The target is a response regulator from Cytophagales, and the sequence shown may be one domain of it. Response regulators are bacterial signalling proteins, typically switched by phosphorylation of an aspartate. The binder is a minibinder of 67 residues. Everything said here about structure and binding comes from computer prediction; nothing was measured.

Target sequence: MDKKSVLVVDDERDICMILSAMLEKKGFDVSVAYSHETAEKIIDEIKNKSIAFIDINLPDGDGYSLATRLKKKSNDAIVYLISARETPEDSDLKQSMADGFISKPFSKKEIFEAINNEEL
Starting binder: GEFAERLFRLGQILVNFFKDDPEERERLRAARRALLRILVANGGGLSPEEVRAYRRRLDRIFREALQ

Folding the sequences together gives this model.
């Protein structure tokens, strides 16, 4: 059985490190990007169904465009946007094609609830 | 310094991730102790007062998770 893939995009290295370690322990294949540019390269190479957790605020771009890029690359991909600000405006979320939104600070529970909703 | 602030941020991230999981409580206590040890080791001869200040700050960060 193929491992389920998770992409984590956040410029805070410690968030990525803790998330990836936790998800890998649960059997997920995790890719990490600390920037918009690196995330684009990973997204362009994605071949399998995946779930992504993408911070909206990145030093070199915004996460909305990454969500759109991933959805156009893999229409069955699931994307959750992450933000330290209040809930994104509905128009921004819909244009990005993201499936959901998680507020910072977030917990292990919120991440696995999102994953369980996708039945990965 | 900058290193200490990163370790305090790491502590906060750990608390945010695991504060609602009672099974992780002892792991969070161990993390608090480990972060203090790393801060002291990296500090290059901290005074007792400086060590106490670091401990107080870590205790505040972890308080919500370890009450």
């Amino acid at each position: 059985m193929d491992k389920k893939s998770v992409l984590v995009v956040d410029d805070e290295r410690d968030i990525c490190m803790i998330l990836s370690a936790m998800l890998e322990k649960k059997g997920f294949d995790v890719s990490v990007a600390y920037s918009h540019e690196t995330a684009e390269k990973i997204i362009d190479e994605i071949k399998n169904k995946s779930i992504a957790f993408i911070d909206i605020n990145l030093p070199d771009g915004d996460g909305y465009s990454l969500a759109t890029r991933l959805k156009k690359k893999s229409n069955d991909a699931i994307v959750y946007l992450i933000s330290a600000r209040e809930t994104p405006e509905d128009s921004d979320l819909k244009q990005s094609m993201a499936d959901g939104f998680i507020s910072k600070p977030f917990s292990k529970k919120e991440i696995f609830e999102a994953i369980n909703n996708e039945e990965l | 310094g900058e290193f200490a602030e990163r370790l305090f941020r790491l502590g906060q991230i750990l608390v945010n991730f695991f504060k609602d999981d009672p099974e992780e409580r002892e792991r969070l206590r161990a993390a608090r102790r480990a972060l203090l040890r790393i801060l002291v080791a990296n500090g290059g001869g901290l005074s007792p007062e400086e060590v106490r200040a670091y401990r107080r700050r870590l205790d505040r960060i972890f308080r919500e998770a370890l009450q």

The site on the target combines three kinds of surface. Asp11, Glu12 and Asp14 form an acidic patch. Ile15, Ile18, Leu19 and Met22 offer a greasy helix face. The loop residues Lys104, Pro105, Phe106 and Ser107, followed by Lys108, add a mixed border of charge, ring and backbone.

In the starting model, helix 1 of the binder did nearly all the work. Arg6 and Arg9 formed salt bridges with the target's Asp14 and Glu12. Leu10, Ile13, Leu14, Phe17 and Phe18 covered mostly greasy surface, Asn16 touched Pro105, and Asp21, in the loop after the helix, paired with Lys108. Helix 2 contributed little: its Arg27 sat near the target's Lys25, which has the same charge. This design was the first current lead.

## Step 1: Phe17→Tyr

Phe17→Tyr, in the middle of helix 1, was computed to be strongly unfavorable, and the starting design remained the current lead. Phe17 had rested against the target's Ile18, Leu19, Met22 and Phe106, while its backbone hydrogen-bonded to the backbone of Lys108. No reliable placement was modelled for the variant, so its new contacts are unknown. A likely reason is that tyrosine brings a polar hydroxyl to a mostly greasy pocket.

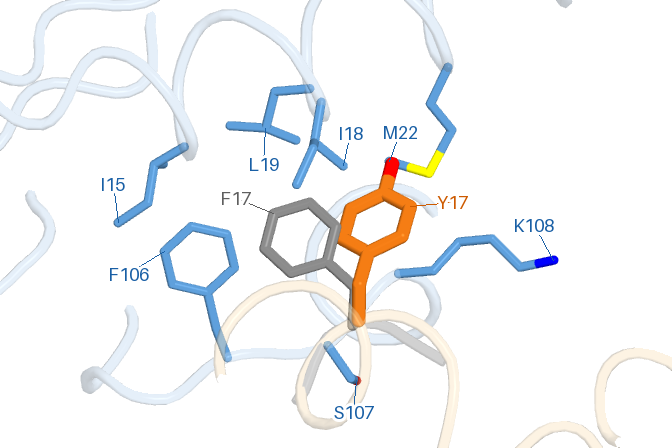
Close-up of Phe17→Tyr, with the old side chain in gray, the new one in orange and target residues, including Ile18, Leu19, Met22 and Phe106, in blue. Only one of the repeated predictions is pictured each time, with dashes for its possible hydrogen bonds; the text goes by what most predictions agree on, which may be fewer bonds.

## Step 2: Asn16→Thr

Asn16→Thr, one position earlier on helix 1, gave a predicted loss, and the current lead did not change. Asn16 had lain against the target's Pro105, at the loop edge of the site. The threonine variant could not be placed with confidence. Threonine is smaller and lacks the amide group of asparagine, which may be why it suited this edge less well.

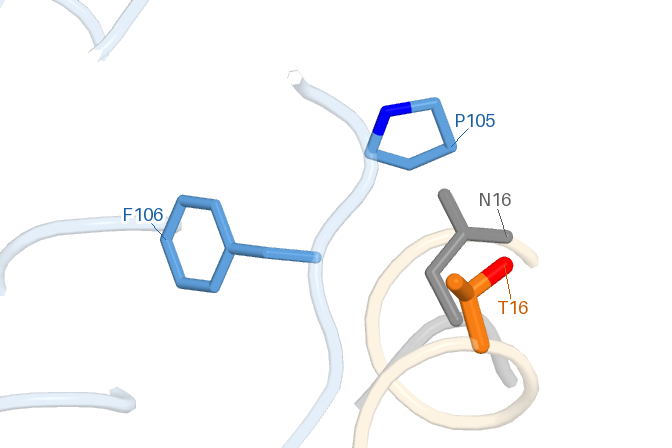
Close-up of Asn16→Thr beside the target's Pro105 and Phe106.

## Step 3: Leu14→Val + Asn16→Phe

With Leu14→Val + Asn16→Phe, both on helix 1, predicted affinity decreased sharply, so neither replacement was kept. Leu14 had covered the target's Ile18, and Asn16 had touched Pro105. The model gave no dependable view of the new contacts. Valine offers less greasy surface than leucine, and phenylalanine has no amide; either change could have contributed, and the pair cannot be separated.

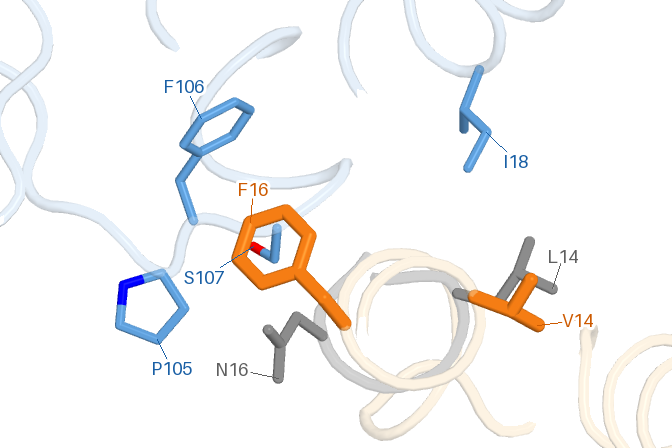
Close-up of Leu14→Val and Asn16→Phe near the target's Ile18, Pro105, Phe106 and Ser107.

## Step 4: Phe18→Val

Phe18→Val, towards the end of helix 1, was computed to be unfavorable, and the current lead stayed in place. Phe18 had sat against the target's Met22 and the side of Lys108. Where valine would settle was not clear from the model. Its smaller, non-aromatic side chain probably covers less of that surface.

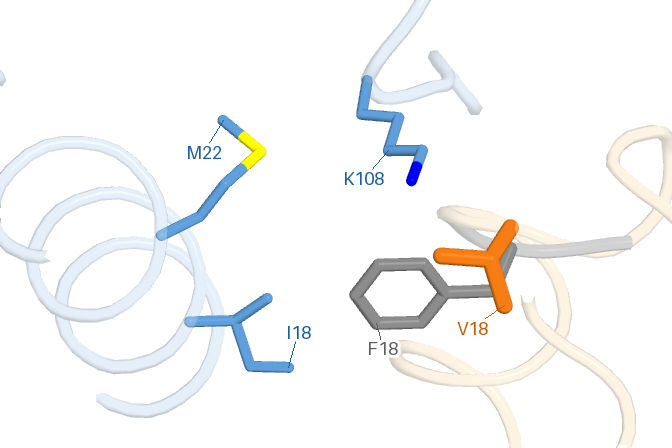
Close-up of Phe18→Val near the target's Ile18, Met22 and Lys108.

## Step 5: Ile38→Arg

Ile38→Arg, on helix 2, brought a large predicted gain and became the current lead. Ile38 had made no steady contact with the target, whereas Arg38 formed salt bridges with Glu12 and Asp14. The natural inference is that a positive charge suits this acidic patch.

The binder also shifted. Arg6 now paired with Asp11 and Glu12, while Arg9 gave up its salt bridge with Glu12 and lay against Ala84. Ile13 lost its contact with Ile18, and Asn16 lost its contact with Pro105. The gain therefore belongs to the rearranged interface as well as to the new side chain.

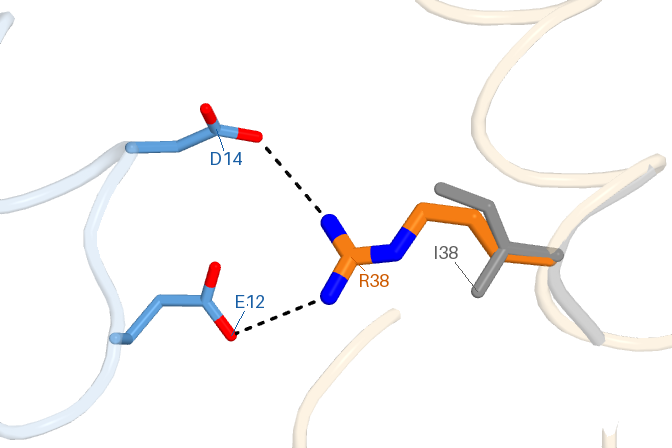
Close-up of Ile38→Arg near the target's Glu12 and Asp14, with the old binder laid onto the new pose.

## Step 6: Leu10→His + Leu14→Tyr

For Leu10→His + Leu14→Tyr, both on helix 1, the result was a large predicted loss, and the current lead with Arg38 was retained. Leu10 had rested against the target's Glu12 and Asp14, and Leu14 against Ile18. The new side chains had no trustworthy placement. Histidine is more polar than leucine and may have fitted poorly, but this pair alone cannot show which replacement did the harm.

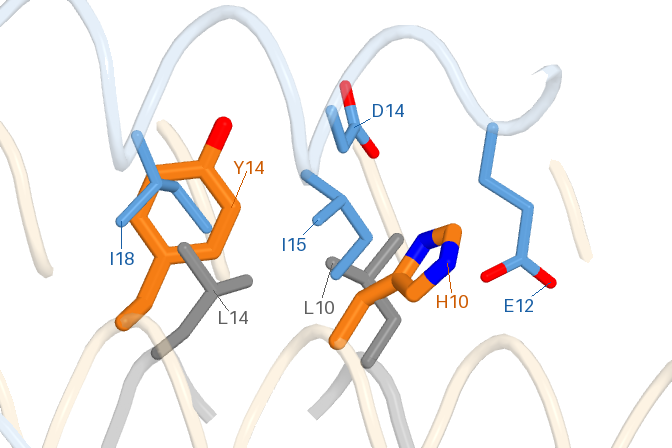
Close-up of Leu10→His and Leu14→Tyr near the target's Glu12, Asp14, Ile15 and Ile18.

## Step 7: Arg27→Ile

Arg27→Ile, near the start of helix 2, was computed to be highly unfavorable and was not carried forward. In the current lead, Arg27 had no steady contact with the target, and the variant yielded no reliable pose. The contacts do not explain the result. It is a useful reminder that a residue can matter to a prediction without visibly touching the target.

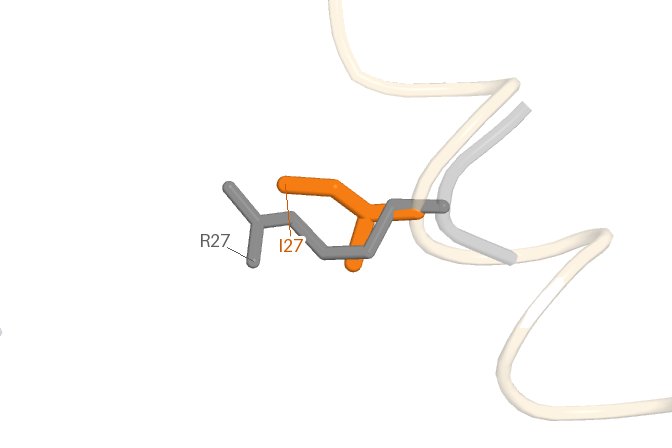
Close-up of Arg27→Ile, where no target residue is close enough to be drawn.

## Step 8: Asn16→Trp + Phe17→Gln

Asn16→Trp + Phe17→Gln, neighbors on helix 1, lowered predicted affinity by a large margin, and the current lead held. In that lead, the Asn16 side chain hydrogen-bonded to the backbone of the target's Phe106 and touched Ser107. Phe17 covered Ile18, Leu19, Met22, Phe106, Ser107 and Lys108, with a backbone hydrogen bond to Lys108. The variant's contacts could not be read with confidence. Glutamine puts a polar group where a greasy ring had been, a plausible cause, though tryptophan also removed the amide of Asn16.

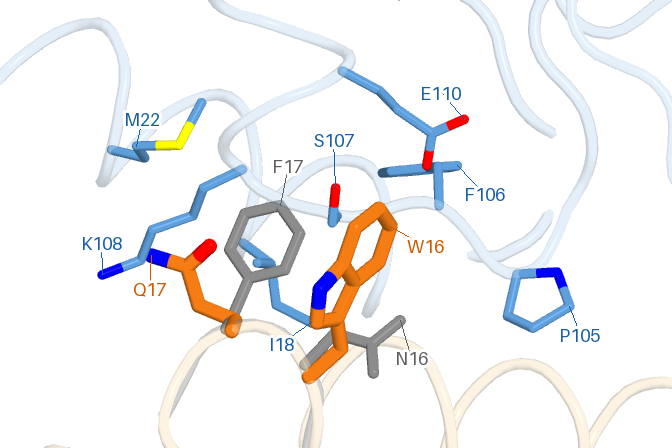
Close-up of Asn16→Trp and Phe17→Gln near target residues including Ile18, Met22, Phe106, Ser107 and Lys108.

## Step 9: Ile13→Asp + Arg38→Lys

Ile13→Asp on helix 1 + Arg38→Lys on helix 2 produced a large predicted loss, leaving the current lead as it was. Ile13 had covered the target's Ile15, Pro105 and Phe106, and Arg38 had bridged to Glu12 and Asp14. No firm pose emerged for the pair. A charged aspartate is a poor match for a greasy surface, which probably hurt. Lysine keeps the positive charge, and its own effect remains unknown.

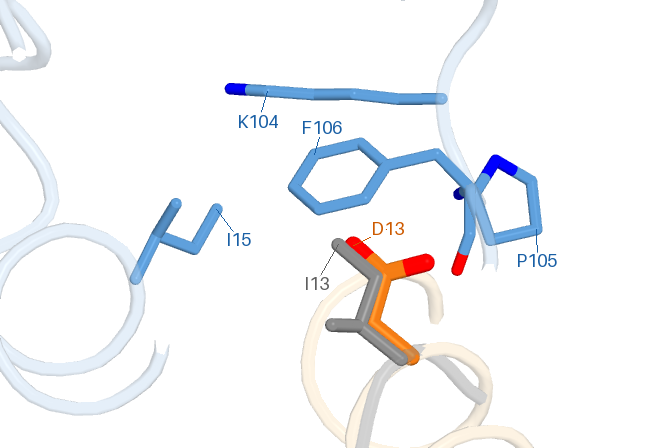
Close-up of Ile13→Asp near the target's Ile15, Lys104, Pro105 and Phe106.

## Step 10: Arg9→Gly

Arg9→Gly, on helix 1, left predicted affinity about the same, so the current lead was kept. Arg9 had lain along the target's Ala84 and Lys104; Gly9 made no steady contact.

The binder shifted again. The salt bridges from Arg6 to Asp11 and Glu12 disappeared, as did the contact between Leu10 and Glu12. In exchange, Ile13 reached Ile18, Asn16 touched Pro105, and Phe17 formed a backbone hydrogen bond with Lys108. These losses and gains may roughly have balanced.

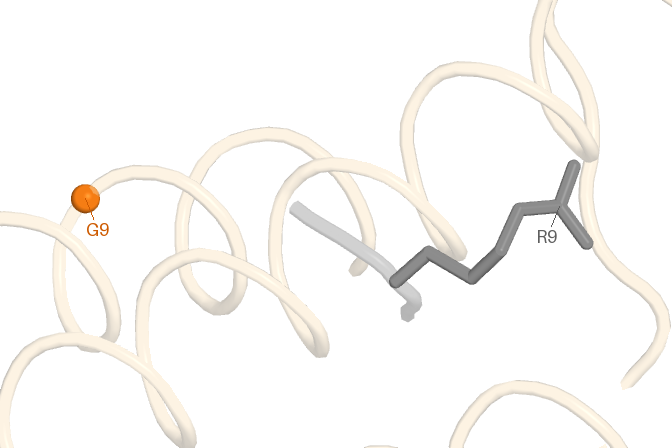
Close-up of Arg9→Gly, with the old binder laid onto the new pose and no target residue close enough to be drawn.

## Step 11: Leu10→Val + Gln12→Lys

Leu10→Val + Gln12→Lys, both on helix 1, were together computed to be very unfavorable, and the current lead stood. Leu10 had contacted the target's Glu12 and Asp14, and Gln12 had touched Pro105. The modelled position of the variant was too uncertain to interpret. Valine is smaller than leucine and may have left a gap, but the lysine could equally be to blame.

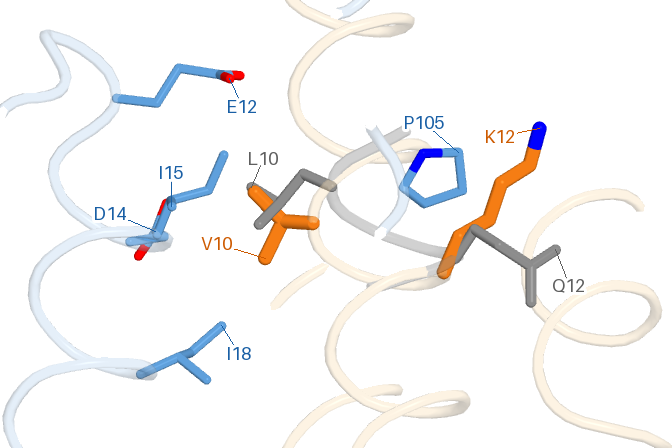
Close-up of Leu10→Val and Gln12→Lys near the target's Glu12, Asp14, Ile15, Ile18 and Pro105.

## Step 12: Ala30→Arg

Ala30→Arg, on helix 2, made almost no difference to predicted affinity, and the current lead was unchanged. Neither the alanine nor the arginine made a steady contact with the target. An added positive charge seems to count for little when it does not reach an acidic partner.

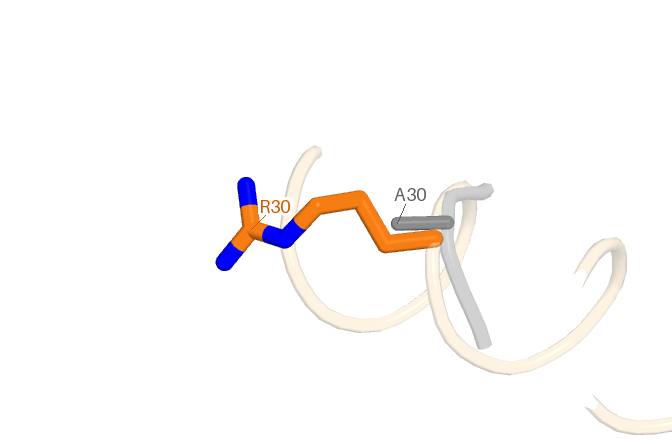
Close-up of Ala30→Arg, with no target residue close enough to be drawn.

## Step 13: Gln12→Ala + Asn16→Tyr

With Gln12→Ala + Asn16→Tyr on helix 1, predicted affinity fell heavily, and the design was set aside. Gln12 had touched the target's Pro105, while the Asn16 side chain had hydrogen-bonded to the backbone of Phe106 and met Ser107. The variant had no well-defined pose. Loss of the asparagine amide is a reasonable suspect, since tyrosine cannot replace it, but the contribution of Ala12 was not isolated.

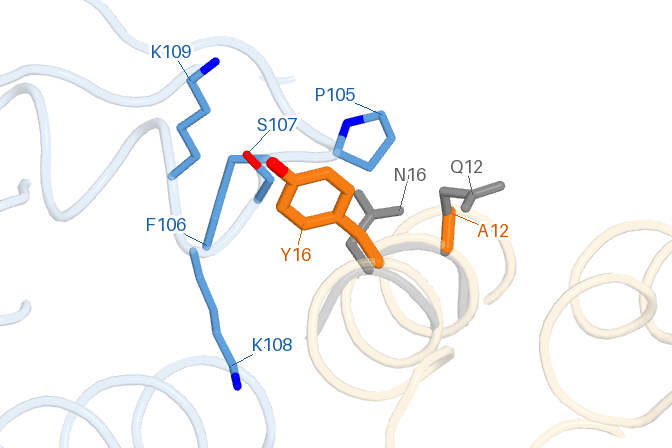
Close-up of Gln12→Ala and Asn16→Tyr near target residues including Pro105, Phe106, Ser107 and Lys108.

## Step 14: Arg6→Lys + Phe17→Tyr

Arg6→Lys + Phe17→Tyr, both on helix 1, led to a large predicted loss, and the current lead was not replaced. Arg6 had formed salt bridges with the target's Asp11 and Glu12, and Phe17 had covered the greasy pocket around Ile18, Leu19 and Met22. No usable contacts could be assigned to the new side chains. Tyr17 had already scored poorly by itself in the starting design, so its added polarity is the likelier reason; the effect of Lys6 is undetermined.

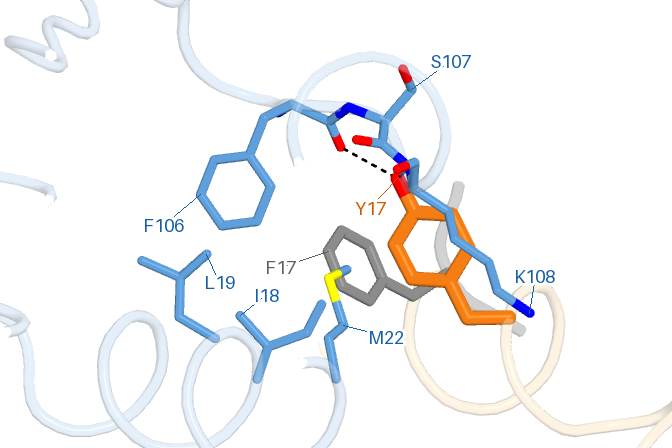
Close-up of Phe17→Tyr near the target's Ile18, Leu19, Met22, Phe106, Ser107 and Lys108.

## Step 15: Phe17→Tyr

Phe17→Tyr, now alone in the design carrying Arg38, was computed to be strongly unfavorable, so Phe17 stayed. It had the same broad contacts as before, from Ile18 to Lys108 on the target, and again the tyrosine variant had no dependable pose. The repeat matters: this single replacement was enough for a large predicted loss in both backgrounds, consistent with a pocket that disfavors an added hydroxyl.

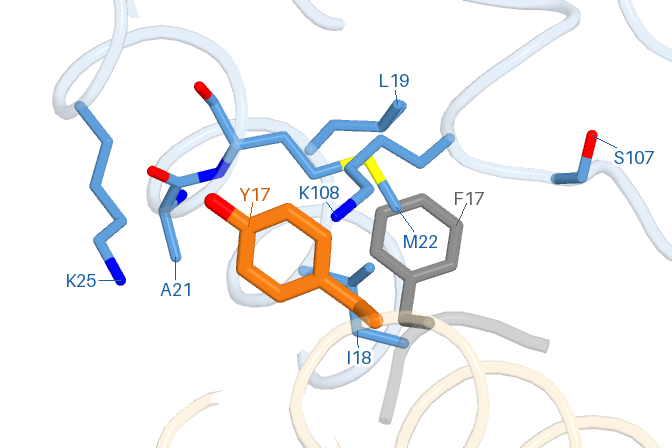
Close-up of Phe17→Tyr near target residues including Ile18, Leu19, Met22, Ser107 and Lys108.

## Step 16: Leu14→Tyr + Ala34→Ser

Leu14→Tyr on helix 1 + Ala34→Ser on helix 2 gave a clear predicted gain, and the pair became the current lead. Leu14 had touched only the target's Ile18. Tyr14 kept that contact, added Asp14 and Met17, and formed a hydrogen bond to Asp14. Phe18 also gained contact with Ile18. Neither Ala34 nor Ser34 steadily touched the target.

The contacts point to Tyr14, whose ring and hydroxyl suit a border between greasy and acidic surface, but the two replacements were not tested apart. Tyr14 had also been present in step 6, which makes His10 the more likely source of that loss.

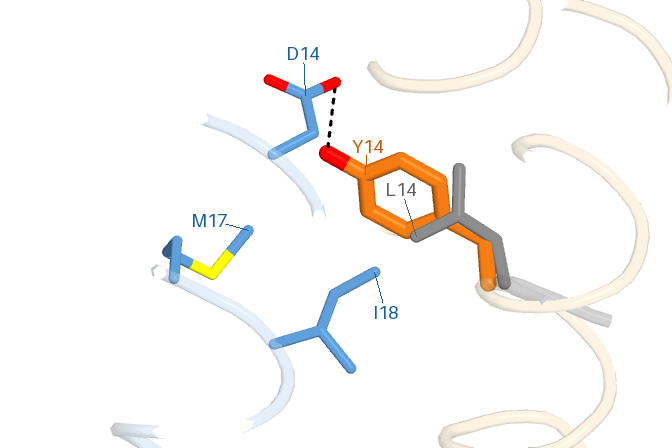
Close-up of Leu14→Tyr near the target's Asp14, Met17 and Ile18.

## Step 17: Arg32→Lys

Arg32→Lys, on helix 2, had next to no effect on predicted affinity, and the current lead remained. Neither side chain made a steady contact with the target. The swap also preserved the positive charge, so a small effect is unsurprising.

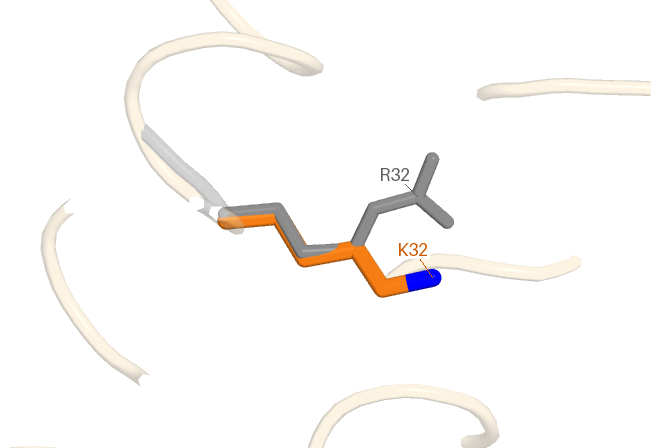
Close-up of Arg32→Lys, with no target residue close enough to be drawn.

## Step 18: Ile13→Phe

Ile13→Phe, on helix 1, was computed to be unfavorable, and Ile13 was retained. Both side chains touched the same target residues: Ile15, Ile18, Pro105 and Phe106. Around Phe13, Asn16 gained contact with Pro105 and Phe18 with Lys108, but Arg9 lost Ala84, Lys104 and Pro105. The larger ring may have fitted less comfortably, although the contacts alone do not settle the matter.

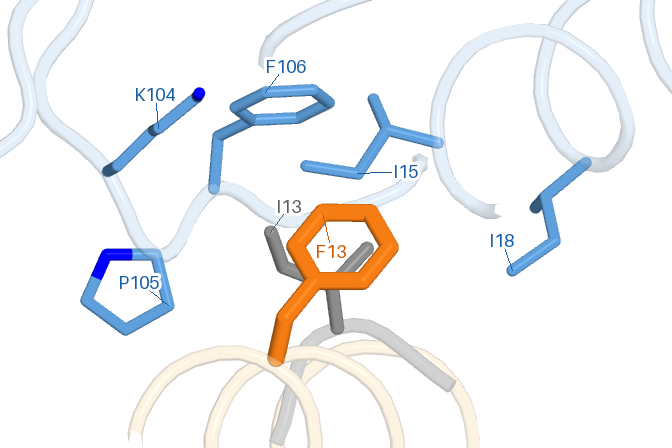
Close-up of Ile13→Phe near the target's Ile15, Ile18, Lys104, Pro105 and Phe106.

## The overall best design

The best design overall was the lead from step 16. It differs from the start by Leu14→Tyr, Ala34→Ser and Ile38→Arg, and together these amount to a large predicted gain. Its interface was modelled with confidence, and also includes a salt bridge between the binder's Glu2 and the target's Arg85.

Final binder: GEFAERLFRLGQIYVNFFKDDPEERERLRAARRSLLRRLVANGGGLSPEEVRAYRRRLDRIFREALQ

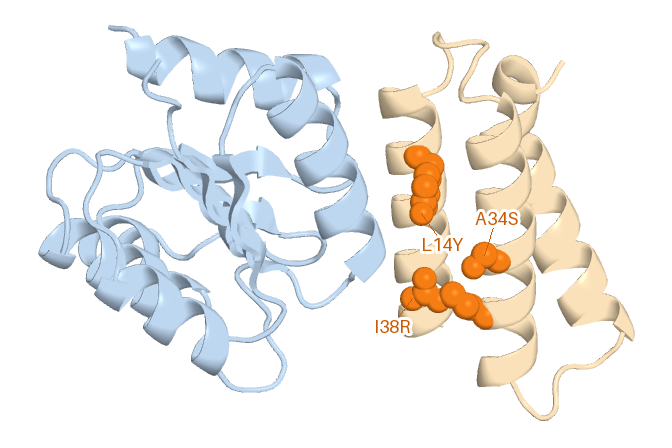
The whole final complex, with the target in pale blue, the binder in pale orange and the side chains that differ from the start shown as orange spheres.

## What this target wants from a binder

The predictions favor a greasy core on helix 1. Position 17 carries much of it and calls for phenylalanine: tyrosine failed to match it in two backgrounds, and glutamine did no better in a pair. Position 18 also favors phenylalanine over the smaller valine. Position 13 suits isoleucine; phenylalanine was less favorable, and aspartate appeared only in an unfavorable pair. Leucine looks preferable at position 10, though histidine and valine were each tested alongside another change.

At the edges, the chemistry becomes more specific. Position 14 appears to welcome tyrosine, which can cover Ile18 and hydrogen-bond to Asp14, with the caution that Ser34 arrived at the same time. Position 16 favors asparagine: threonine alone was worse, and the larger aromatic replacements all came in unfavorable pairs.

Against the acidic patch of Asp11, Glu12 and Asp14, the predictions favor positive charge that actually reaches it. Arg38 is the clearest case, with Arg6 in support. Arg9 seems more dispensable, and charge added at position 30, away from the target, brought no real benefit.

The things to avoid are polar groups in the pocket around Phe17, undersized side chains on the greasy face, and the assumption that residues without contacts are free to change. Positions 30 and 32 tolerated the replacements tried, but Arg27 did not, for reasons the contacts leave open.